# Minibinder design against ribose 1,5-bisphosphate phosphokinase PhnN

The target was ribose 1,5-bisphosphate phosphokinase PhnN from Acetobacteraceae.

Target sequence: MLVLVVGPSGAGKDTVLAYAKAHLAGYETVVFPRRVITRPPGPGEDHVCVTEAEFASERFALAWQAHGLHYGIPADIERDLAAGRIVIINVSRGVIAEARARFPCMVVEITAPPEILAQRLAARGREDAAAIAERLHREGAQIDADVTIINDRLPQDAGAMLLAKLS

Starting binder, the first baseline: QEEDEDGADEGERRDALRRFFARFERVFEEHFEKAFAKLLEKGGSEEEIEKDLEKFEKGYAAFFLFLIELLQEQYEEQQ

Predicted structure:
Amino acid sequence: MLVLVVGPSGAGKDTVLAYAKAHLAGYETVVFPRRVITRPPGPGEDHVCVTEAEFASERFALAWQAHGLHYGIPADIERDLAAGRIVIINVSRGVIAEARARFPCMVVEITAPPEILAQRLAARGREDAAAIAERLHREGAQIDADVTIINDRLPQDAGAMLLAKLS
Amino acid sequence: QEEDEDGADEGERRDALRRFFARFERVFEEHFEKAFAKLLEKGGSEEEIEKDLEKFEKGYAAFFLFLIELLQEQYEEQQ
């Protein structure tokens, strides 16, 4: 089963994924593949960094572009899925339709109220929170999700609280 | 002692859990049938196949319980 984790910037997807990985790490049938990204090495995200040339020479199970970068999911997940494993990965909402047509999948949306997303994004990019909130509200993105998790706390606080409750 | 919770919040939680169960069951059945057929094609003893199915079921159960806990958390805030 392919589990697609999707949601807007500022929703805390990486925190929820880190929490899931810590909780499910003992189960060999649950796999958390690393994304392949043309982004240079940087803080925070656990991904495989490649050049555009290296990216172009490789086949991916799923691939997309955003913000001038290339994102790919390793083709290895196809073997994991064929073996009956659960594969959990963060992807663009833009690949959901393709993934549903090709794999047994479940879509998990991680989101928060638009005002909270806007505040988190404004704090990062120094943009006006009111302008960001209006854009997020107008875009009112319709994701065909099977599960929606509302993460309305600070990403680090929400992850820490969830880890404490599941022990 | 009887809980006198708001029926609207309970209805939303019940509907969310019902949708989750329906989707999980459908995906599980489809994925399980394919995985089982592949295990039979590759061969192995009946004991090996049974162990592989047990690992598969444990992983699905753990993931299922993980998502249920997250869903219950968003509807059952501490008062």
């Amino acid at each position: 089963m392919l589990v697609l984790v999707v949601g807007p910037s500022g929703a805390g997807k990486d925190t929820v994924l880190a929490y899931a990985k810590a909780h499910l790490a003992g189960y060999e049938t649950v796999v958390f593949p690393r994304r392949v990204i043309t982004r240079p090495p940087g803080p925070g995200e656990d991904h495989v960094c490649v050049t555009e040339a290296e990216f172009a020479s490789e086949r991916f199970a799923l691939a997309w572009q955003a913000h001038g970068l290339h994102y790919g999911i390793p083709a290895d997940i196809e073997r994991d899925l064929a073996a009956g494993r659960i594969v959990i990965i963060n992807v663009s909402r833009g690949v959901i339709a393709e993934a549903r047509a090709r794999f047994p999948c479940m879509v998990v949306e991680i989101t928060a109220p638009p005002e909270i997303l806007a505040q988190r994004l404004a704090a990062r990019g120094r943009e006006d929170a009111a302008a960001i909130a209006e854009r997020l509200h107008r875009e009112g993105a319709q994701i065909d999700a099977d599960v929606t998790i509302i993460n309305d706390r600070l990403p680090q606080d929400a992850g820490a609280m969830l880890l404490a409750k599941l022990s | 002692q009887e809980e006198d919770e708001d029926g609207a919040d309970e209805g939303e939680r019940r509907d969310a859990l019902r949708r989750f169960f329906a989707r999980f069951e459908r995906v599980f059945e489809e994925h399980f049938e394919k995985a089982f057929a592949k295990l039979l094609e590759k061969g192995g003893s009946e004991e090996e196949i049974e162990k592989d199915l047990e690992k598969f079921e444990k992983g699905y159960a753990a993931f299922f319980l993980f998502l249920i806990e997250l869903l219950q958390e968003q509807y059952e805030e501490q008062q």

All structures and binding outcomes here were predicted by computation, and none was measured.

## 1. K55L + L67H

Binder Lys55 formed a salt bridge with target Glu28, and its backbone hydrogen-bonded to target Thr29. Binder Leu67 grazed the target's Met106, Val108 and Val147. Predicted binding was greatly reduced, and the baseline stayed. The mutant had no reliable pose, but losing the charge pair or putting a polar ring beside hydrophobic residues could each have been costly.

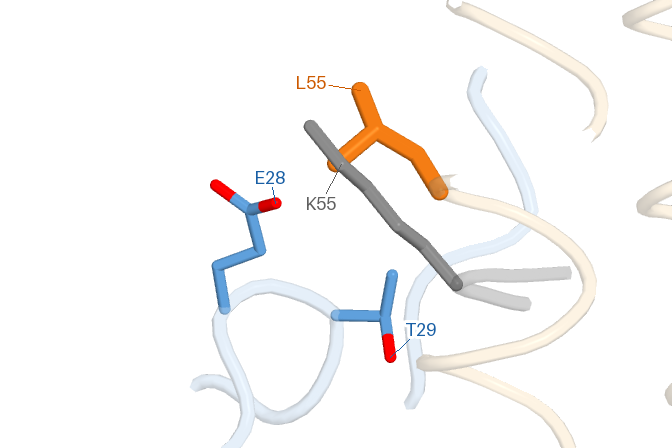
K55L near target Glu28 and Thr29, with the mutant overlaid on the baseline pose, the old side chain gray, the new one orange and target residues blue. The close-ups each come from a single predicted structure, whose polar contacts are dashed; the text goes by what most predictions agree on, which may be fewer bonds.

## 2. V27L + E77A

Binder Val27 rested against target Met1 and Pro104, while binder Glu77 paired with target Arg153 but lay near the like-charged Asp152. The mutant came out ahead in the prediction and became the baseline. Leu27 reached target Met106, Ala77 only brushed Arg153, and binder Gln74 settled against target Ile150. Longer hydrophobic reach or relief of repulsion may have helped, and the salt bridge appeared dispensable.

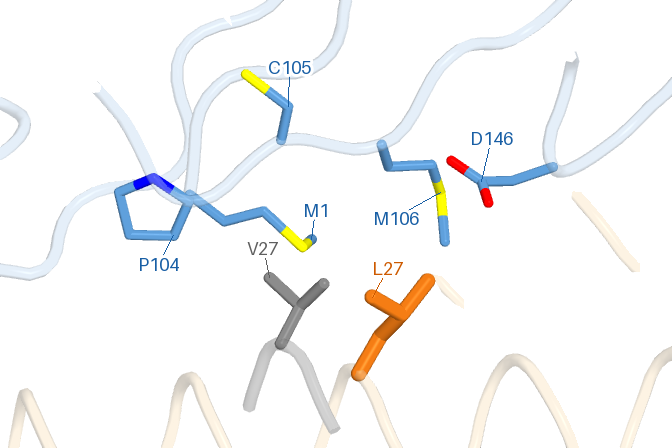
V27L with target Met1, Pro104, Cys105, Met106 and Asp146.

## 3. K55E + Y60V

Binder Lys55 paired with target Glu28, and binder Tyr60 lay against target Ile86. The calculation strongly disfavored this mutant, which was dropped. No dependable pose emerged. Glutamate would probably repel Glu28, and valine might be too short to cover Ile86.

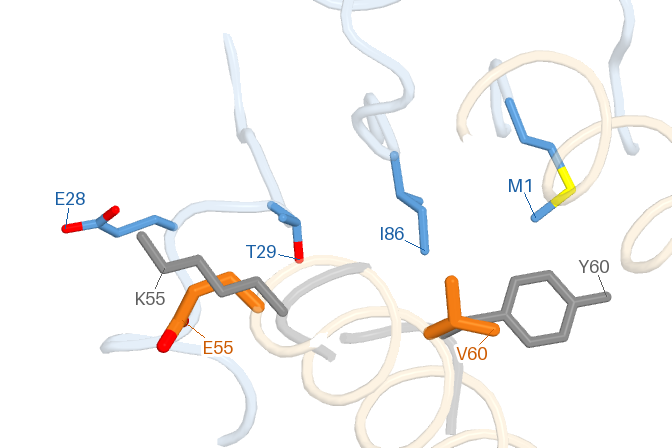
K55E + Y60V with target Met1, Glu28, Thr29 and Ile86.

## 4. Y60A + Q74Y

Binder Tyr60 touched target Ile86, and binder Gln74 lay against target Ile150 and hydrogen-bonded to its backbone. The result was a large predicted loss, leaving the baseline in place. The mutant's placement was uncertain. Shrinking Tyr60 again was a plausible cause, although a bulky ring at 74 could also have disrupted the hydrogen bond.

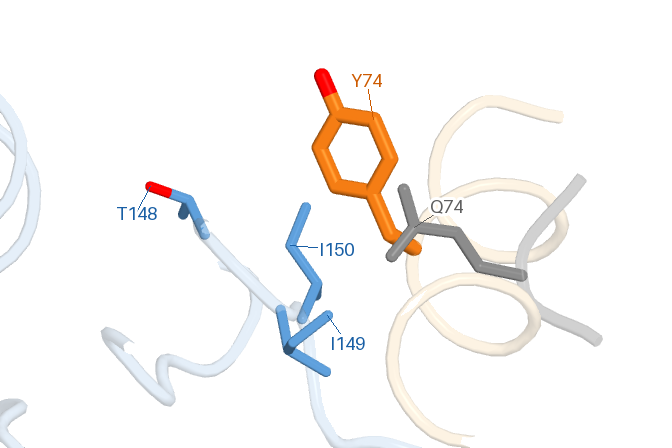
Q74Y with target Thr148, Ile149 and Ile150.

## 5. I68S + Q74N

Binder Ile68 had no consistent contact with the target, whereas binder Gln74 bonded to the backbone of target Ile150. Predicted binding was essentially unchanged, and neither swap was kept. Ser68 also stayed clear of the target. Asn74 preserved the hydrogen bond and touched target Ile149 and Ile150, while binder Leu67 met target Val147. A shorter amide seemed an adequate substitute.

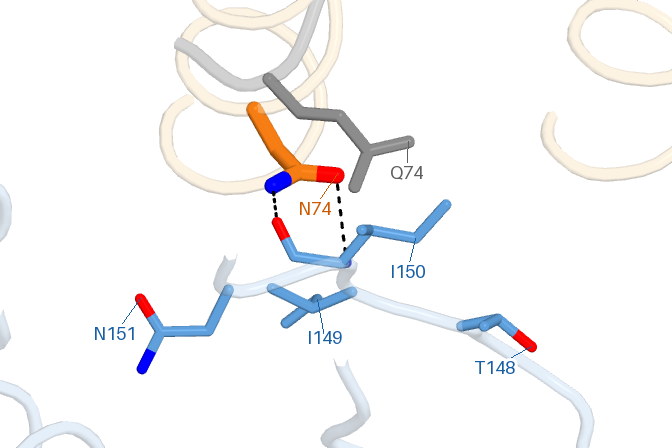
Q74N with target Thr148, Ile149, Ile150 and Asn151.

## 6. G59L + F66M

Binder Gly59 lightly touched target Tyr27, Thr29, Val30 and Ile86. Binder Phe66 sat against the target helix bearing Tyr19, Ala20 and His23. The mutant was predicted to bind far worse and was set aside. It could not be placed with confidence. Leucine may have crowded a spot suited to glycine, or flexible methionine may have replaced the flat ring poorly.

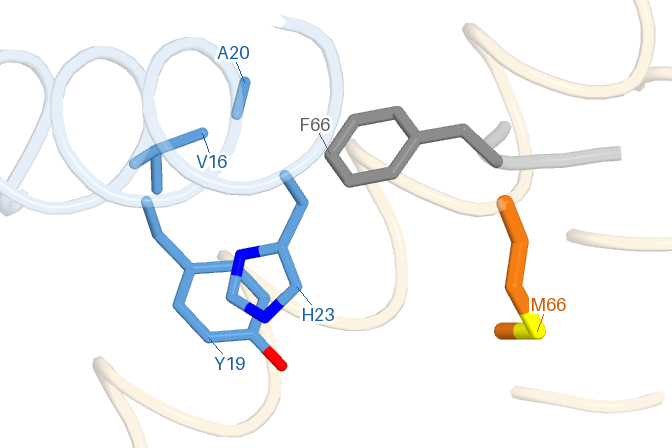
F66M with target Val16, Tyr19, Ala20 and His23.

## 7. L70F + L71H

Binder Leu70 contacted target Leu162, and binder Leu71 contacted target Val147 and Ile149. This pair came out behind in the prediction, so the baseline held. Without a trustworthy pose, one could only infer that the hydrophobic patch disliked extra bulk at 70, polarity at 71, or both.

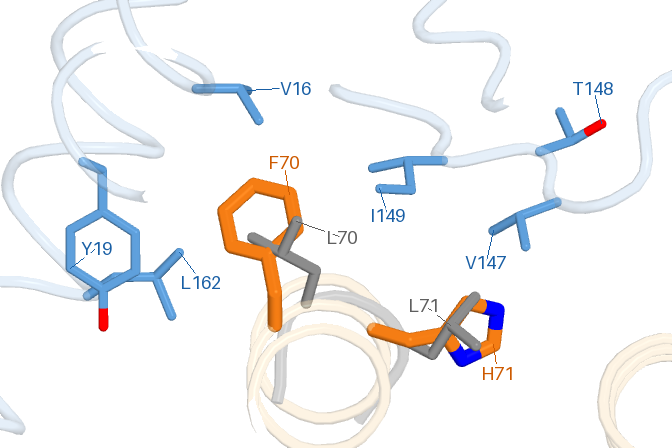
L70F + L71H with target Val16, Tyr19, Val147, Thr148, Ile149 and Leu162.

## 8. A35R + F56M

Binder Ala35 skimmed target Gly84, while binder Phe56 covered target Thr29, Ala83, Gly84 and Arg85. Predicted binding improved, and both swaps were carried forward. Arg35 hydrogen-bonded to the backbone of target Ala82 and Ala83, and Met56 retained only Gly84. Binder Tyr60 gained a hydrogen bond to the backbone of target Met1, though binder Phe63 lost touch with target Met106. Arginine suits exposed carbonyls at a helix end, which may have outweighed the lost packing.

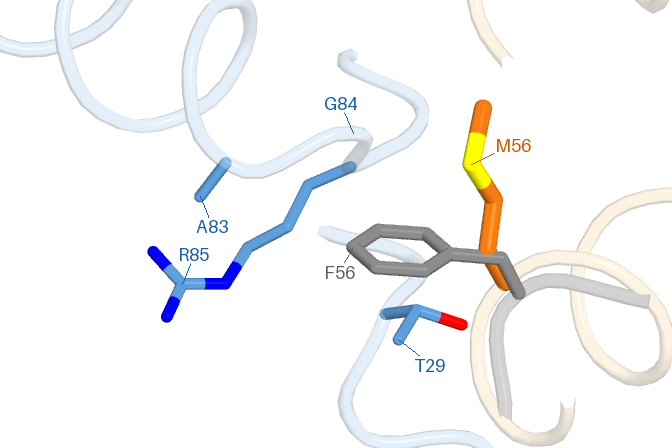
F56M with target Thr29, Ala83, Gly84 and Arg85.

## 9. G59R + F63Y

Binder Gly59 sat just off target Tyr27, Thr29, Val30 and Ile86. Binder Phe63 nestled among target Met1, Val3, Ile86 and Ile88. The prediction put the mutant far behind, and it was discarded. No convincing pose was found. As in mutant 6, a large residue at 59 may not have fitted, and the tyrosine hydroxyl would probably have faced hydrophobic surroundings.

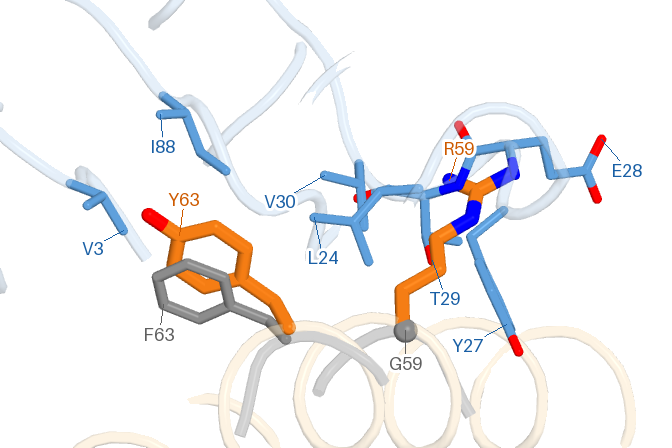
G59R + F63Y overlaid on the baseline pose, with target Val3, Leu24, Tyr27, Glu28, Thr29, Val30 and Ile88.

## 10. K55R + F66I

Binder Lys55 was salt-bridged to target Glu28, and binder Phe66 leaned on target Tyr19, Ala20, His23 and Leu24. Predicted binding fell sharply, and the baseline was retained. Arg55 still touched Glu28 and kept the backbone bond to target Thr29, but the salt bridge disappeared. Ile66 no longer reached Ala20. Positive charge and hydrophobicity alone were apparently insufficient, although either swap could have caused the drop.

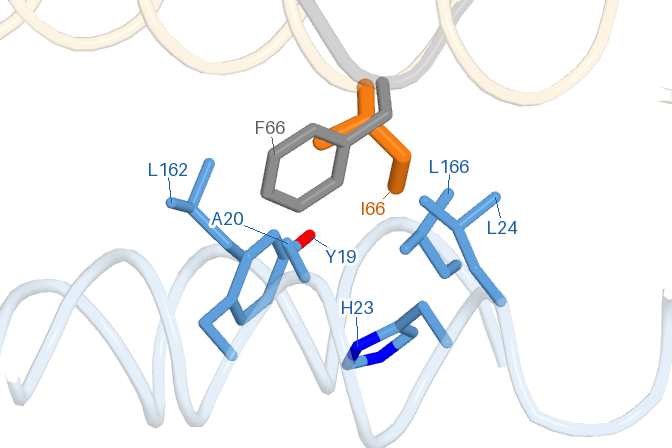
F66I with target Tyr19, Ala20, His23, Leu24, Leu162 and Leu166.

## 11. R19K + L71I

Binder Arg19 made no lasting target contact, and binder Leu71 touched target Val147. The calculation favored the mutant, making it the baseline. Lys19 hydrogen-bonded to the backbone of target Ala145 and lay against target Asp146. Ile71 kept Val147, and binder Arg23 and Phe63 both picked up target Met106. Lysine probably suited the acidic loop, while isoleucine, unlike the earlier histidine, kept position 71 hydrophobic.

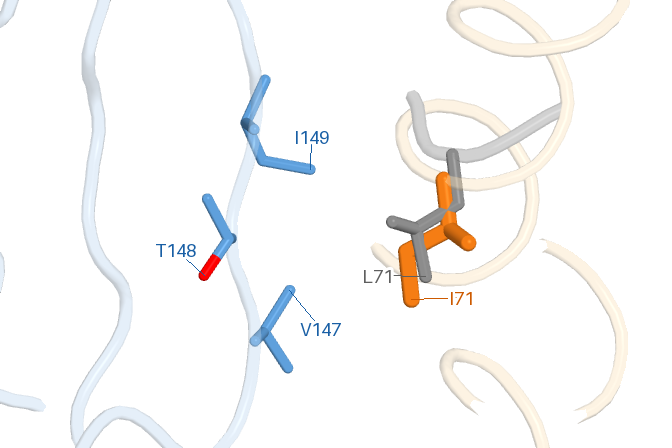
L71I with target Val147, Thr148 and Ile149.

## 12. D52E + Q74S

Binder Asp52 had no regular partner on the target, while binder Gln74 hydrogen-bonded to the backbone of target Thr148 and Ile150. The swaps brought a predicted gain and were adopted. Glu52 remained unengaged. Ser74 kept the Ile150 bond and touched target Ile149, and binder Tyr75 took over the bond to Thr148. The small serine may have let the helix settle against this strand, though its effect was not isolated.

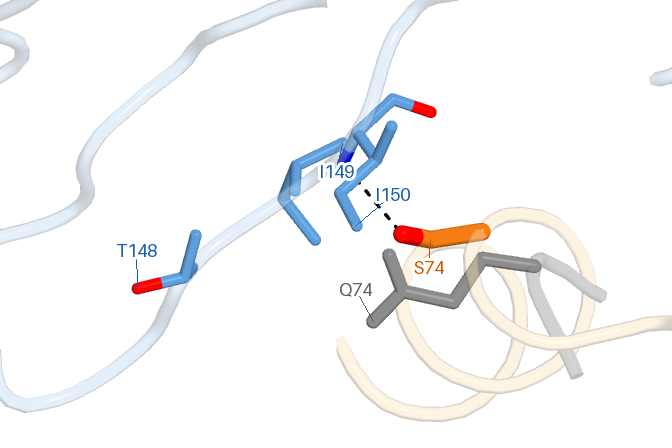
Q74S with target Thr148, Ile149 and Ile150.

## 13. R23A + A62V

Binder Arg23 formed a salt bridge with target Asp146, bonded to the backbone of Cys105 and touched Met106, despite the target's like-charged Arg100 nearby. Binder Ala62 met target Tyr27. The mutant was heavily disfavored by the calculation and was not kept. Ala23 merely touched Asp146, and Val62 added target Leu24. Binder Met56 left target Gly84, and binder Tyr60 lost its bond to target Met1. Losing arginine's polar links probably hurt, and valine may have nudged the helix aside.

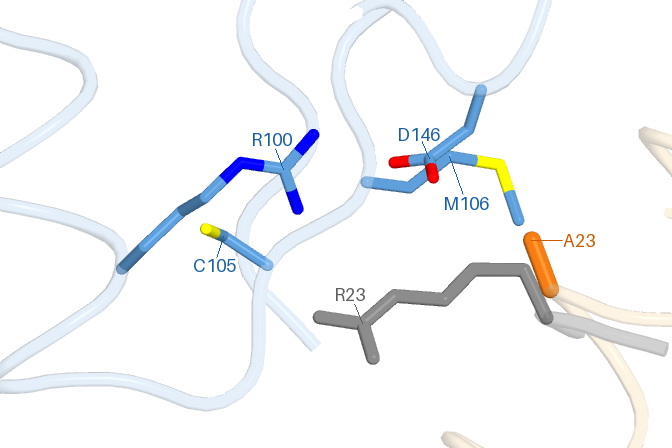
R23A with target Arg100, Cys105, Met106 and Asp146.

## 14. E30Q + Q72D

Binder Glu30 rested on target Pro104, and binder Gln72 had no stable target contact. The mutant came out about level in the prediction, so the baseline stood. Gln30 only grazed Pro104, and Asp72 found no partner. Both positions seemed peripheral.

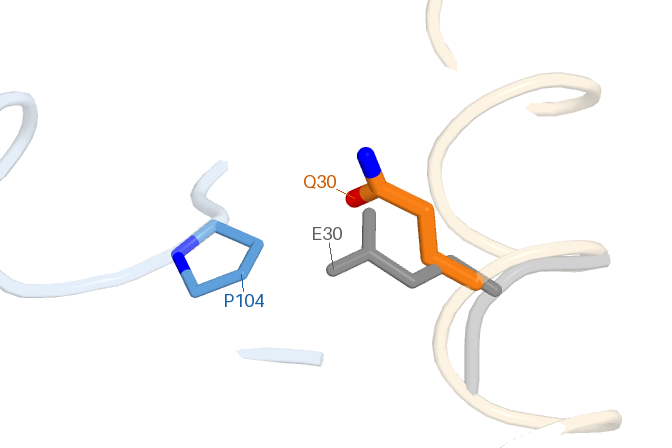
E30Q with target Pro104.

## 15. M56Q + S74P

Binder Met56 touched target Gly84, while binder Ser74 contacted target Ile149 and bonded to the backbone of Ile150. Predicted binding was much reduced, and the swaps were rejected. Gln56 kept Gly84 and gained a hydrogen bond to the backbone of target Ala83. Pro74 touched Ile150 but could not donate a hydrogen bond. Contacts also shifted elsewhere, with binder Phe24 and His31 leaving target Met1. Proline was the likelier cause, since it also distorts helices.

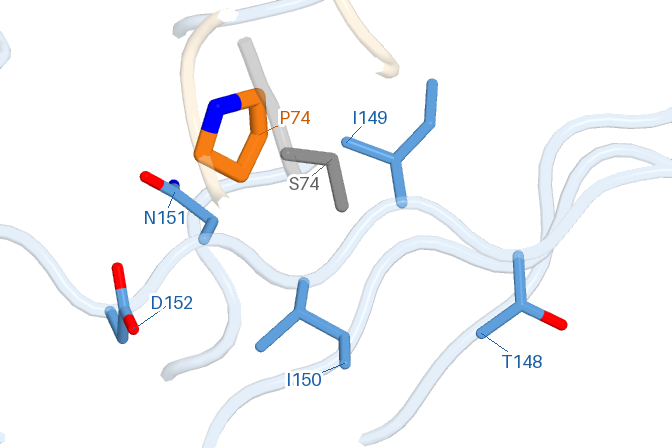
S74P with target Thr148, Ile149, Ile150, Asn151 and Asp152.

## Best design

Mutant 12 was the best overall, carrying R19K + V27L + A35R + D52E + F56M + L71I + Q74S + E77A. It was predicted to bind far better than the start, with a confidently modelled interface.

Final sequence: QEEDEDGADEGERRDALRKFFARFERLFEEHFEKRFAKLLEKGGSEEEIEKELEKMEKGYAAFFLFLIELIQESYEAQQ

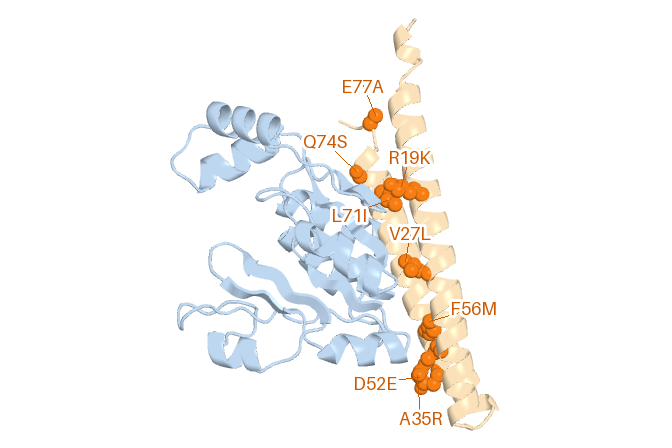
The final complex, with the target pale blue, the binder pale orange and side chains that differ from the start as orange spheres.

## What the predictions favored

Every swap came in a pair, so these preferences were inferred. The predictions favored a hydrophobic center, with binder Phe20, Phe24, Leu27 and Phe63 around target Met106, and Phe63 also reaching target Val3, Ile86 and Ile88. Aromatic rings suited binder positions 60, beside target Met1 and Ile86, and 66, against the target's Tyr19 helix. Aliphatic residues suited binder positions 67, 70 and 71, along target Val147 and Ile149.

At the rim, the favored designs had binder Lys55 at target Glu28, Lys19 and Arg23 at target Asp146, and Arg35 at the backbone of target Ala83. A small hydrogen-bonding residue at binder position 74 suited the backbone of target Ile150.

Changes to avoid, each seen only in disfavored mutants, were replacing binder Lys55, Phe66 or Arg23, enlarging Gly59, Ala62 or Leu70, shrinking Tyr60, adding polarity at 56, 63, 67 or 71, and placing proline or tyrosine at 74.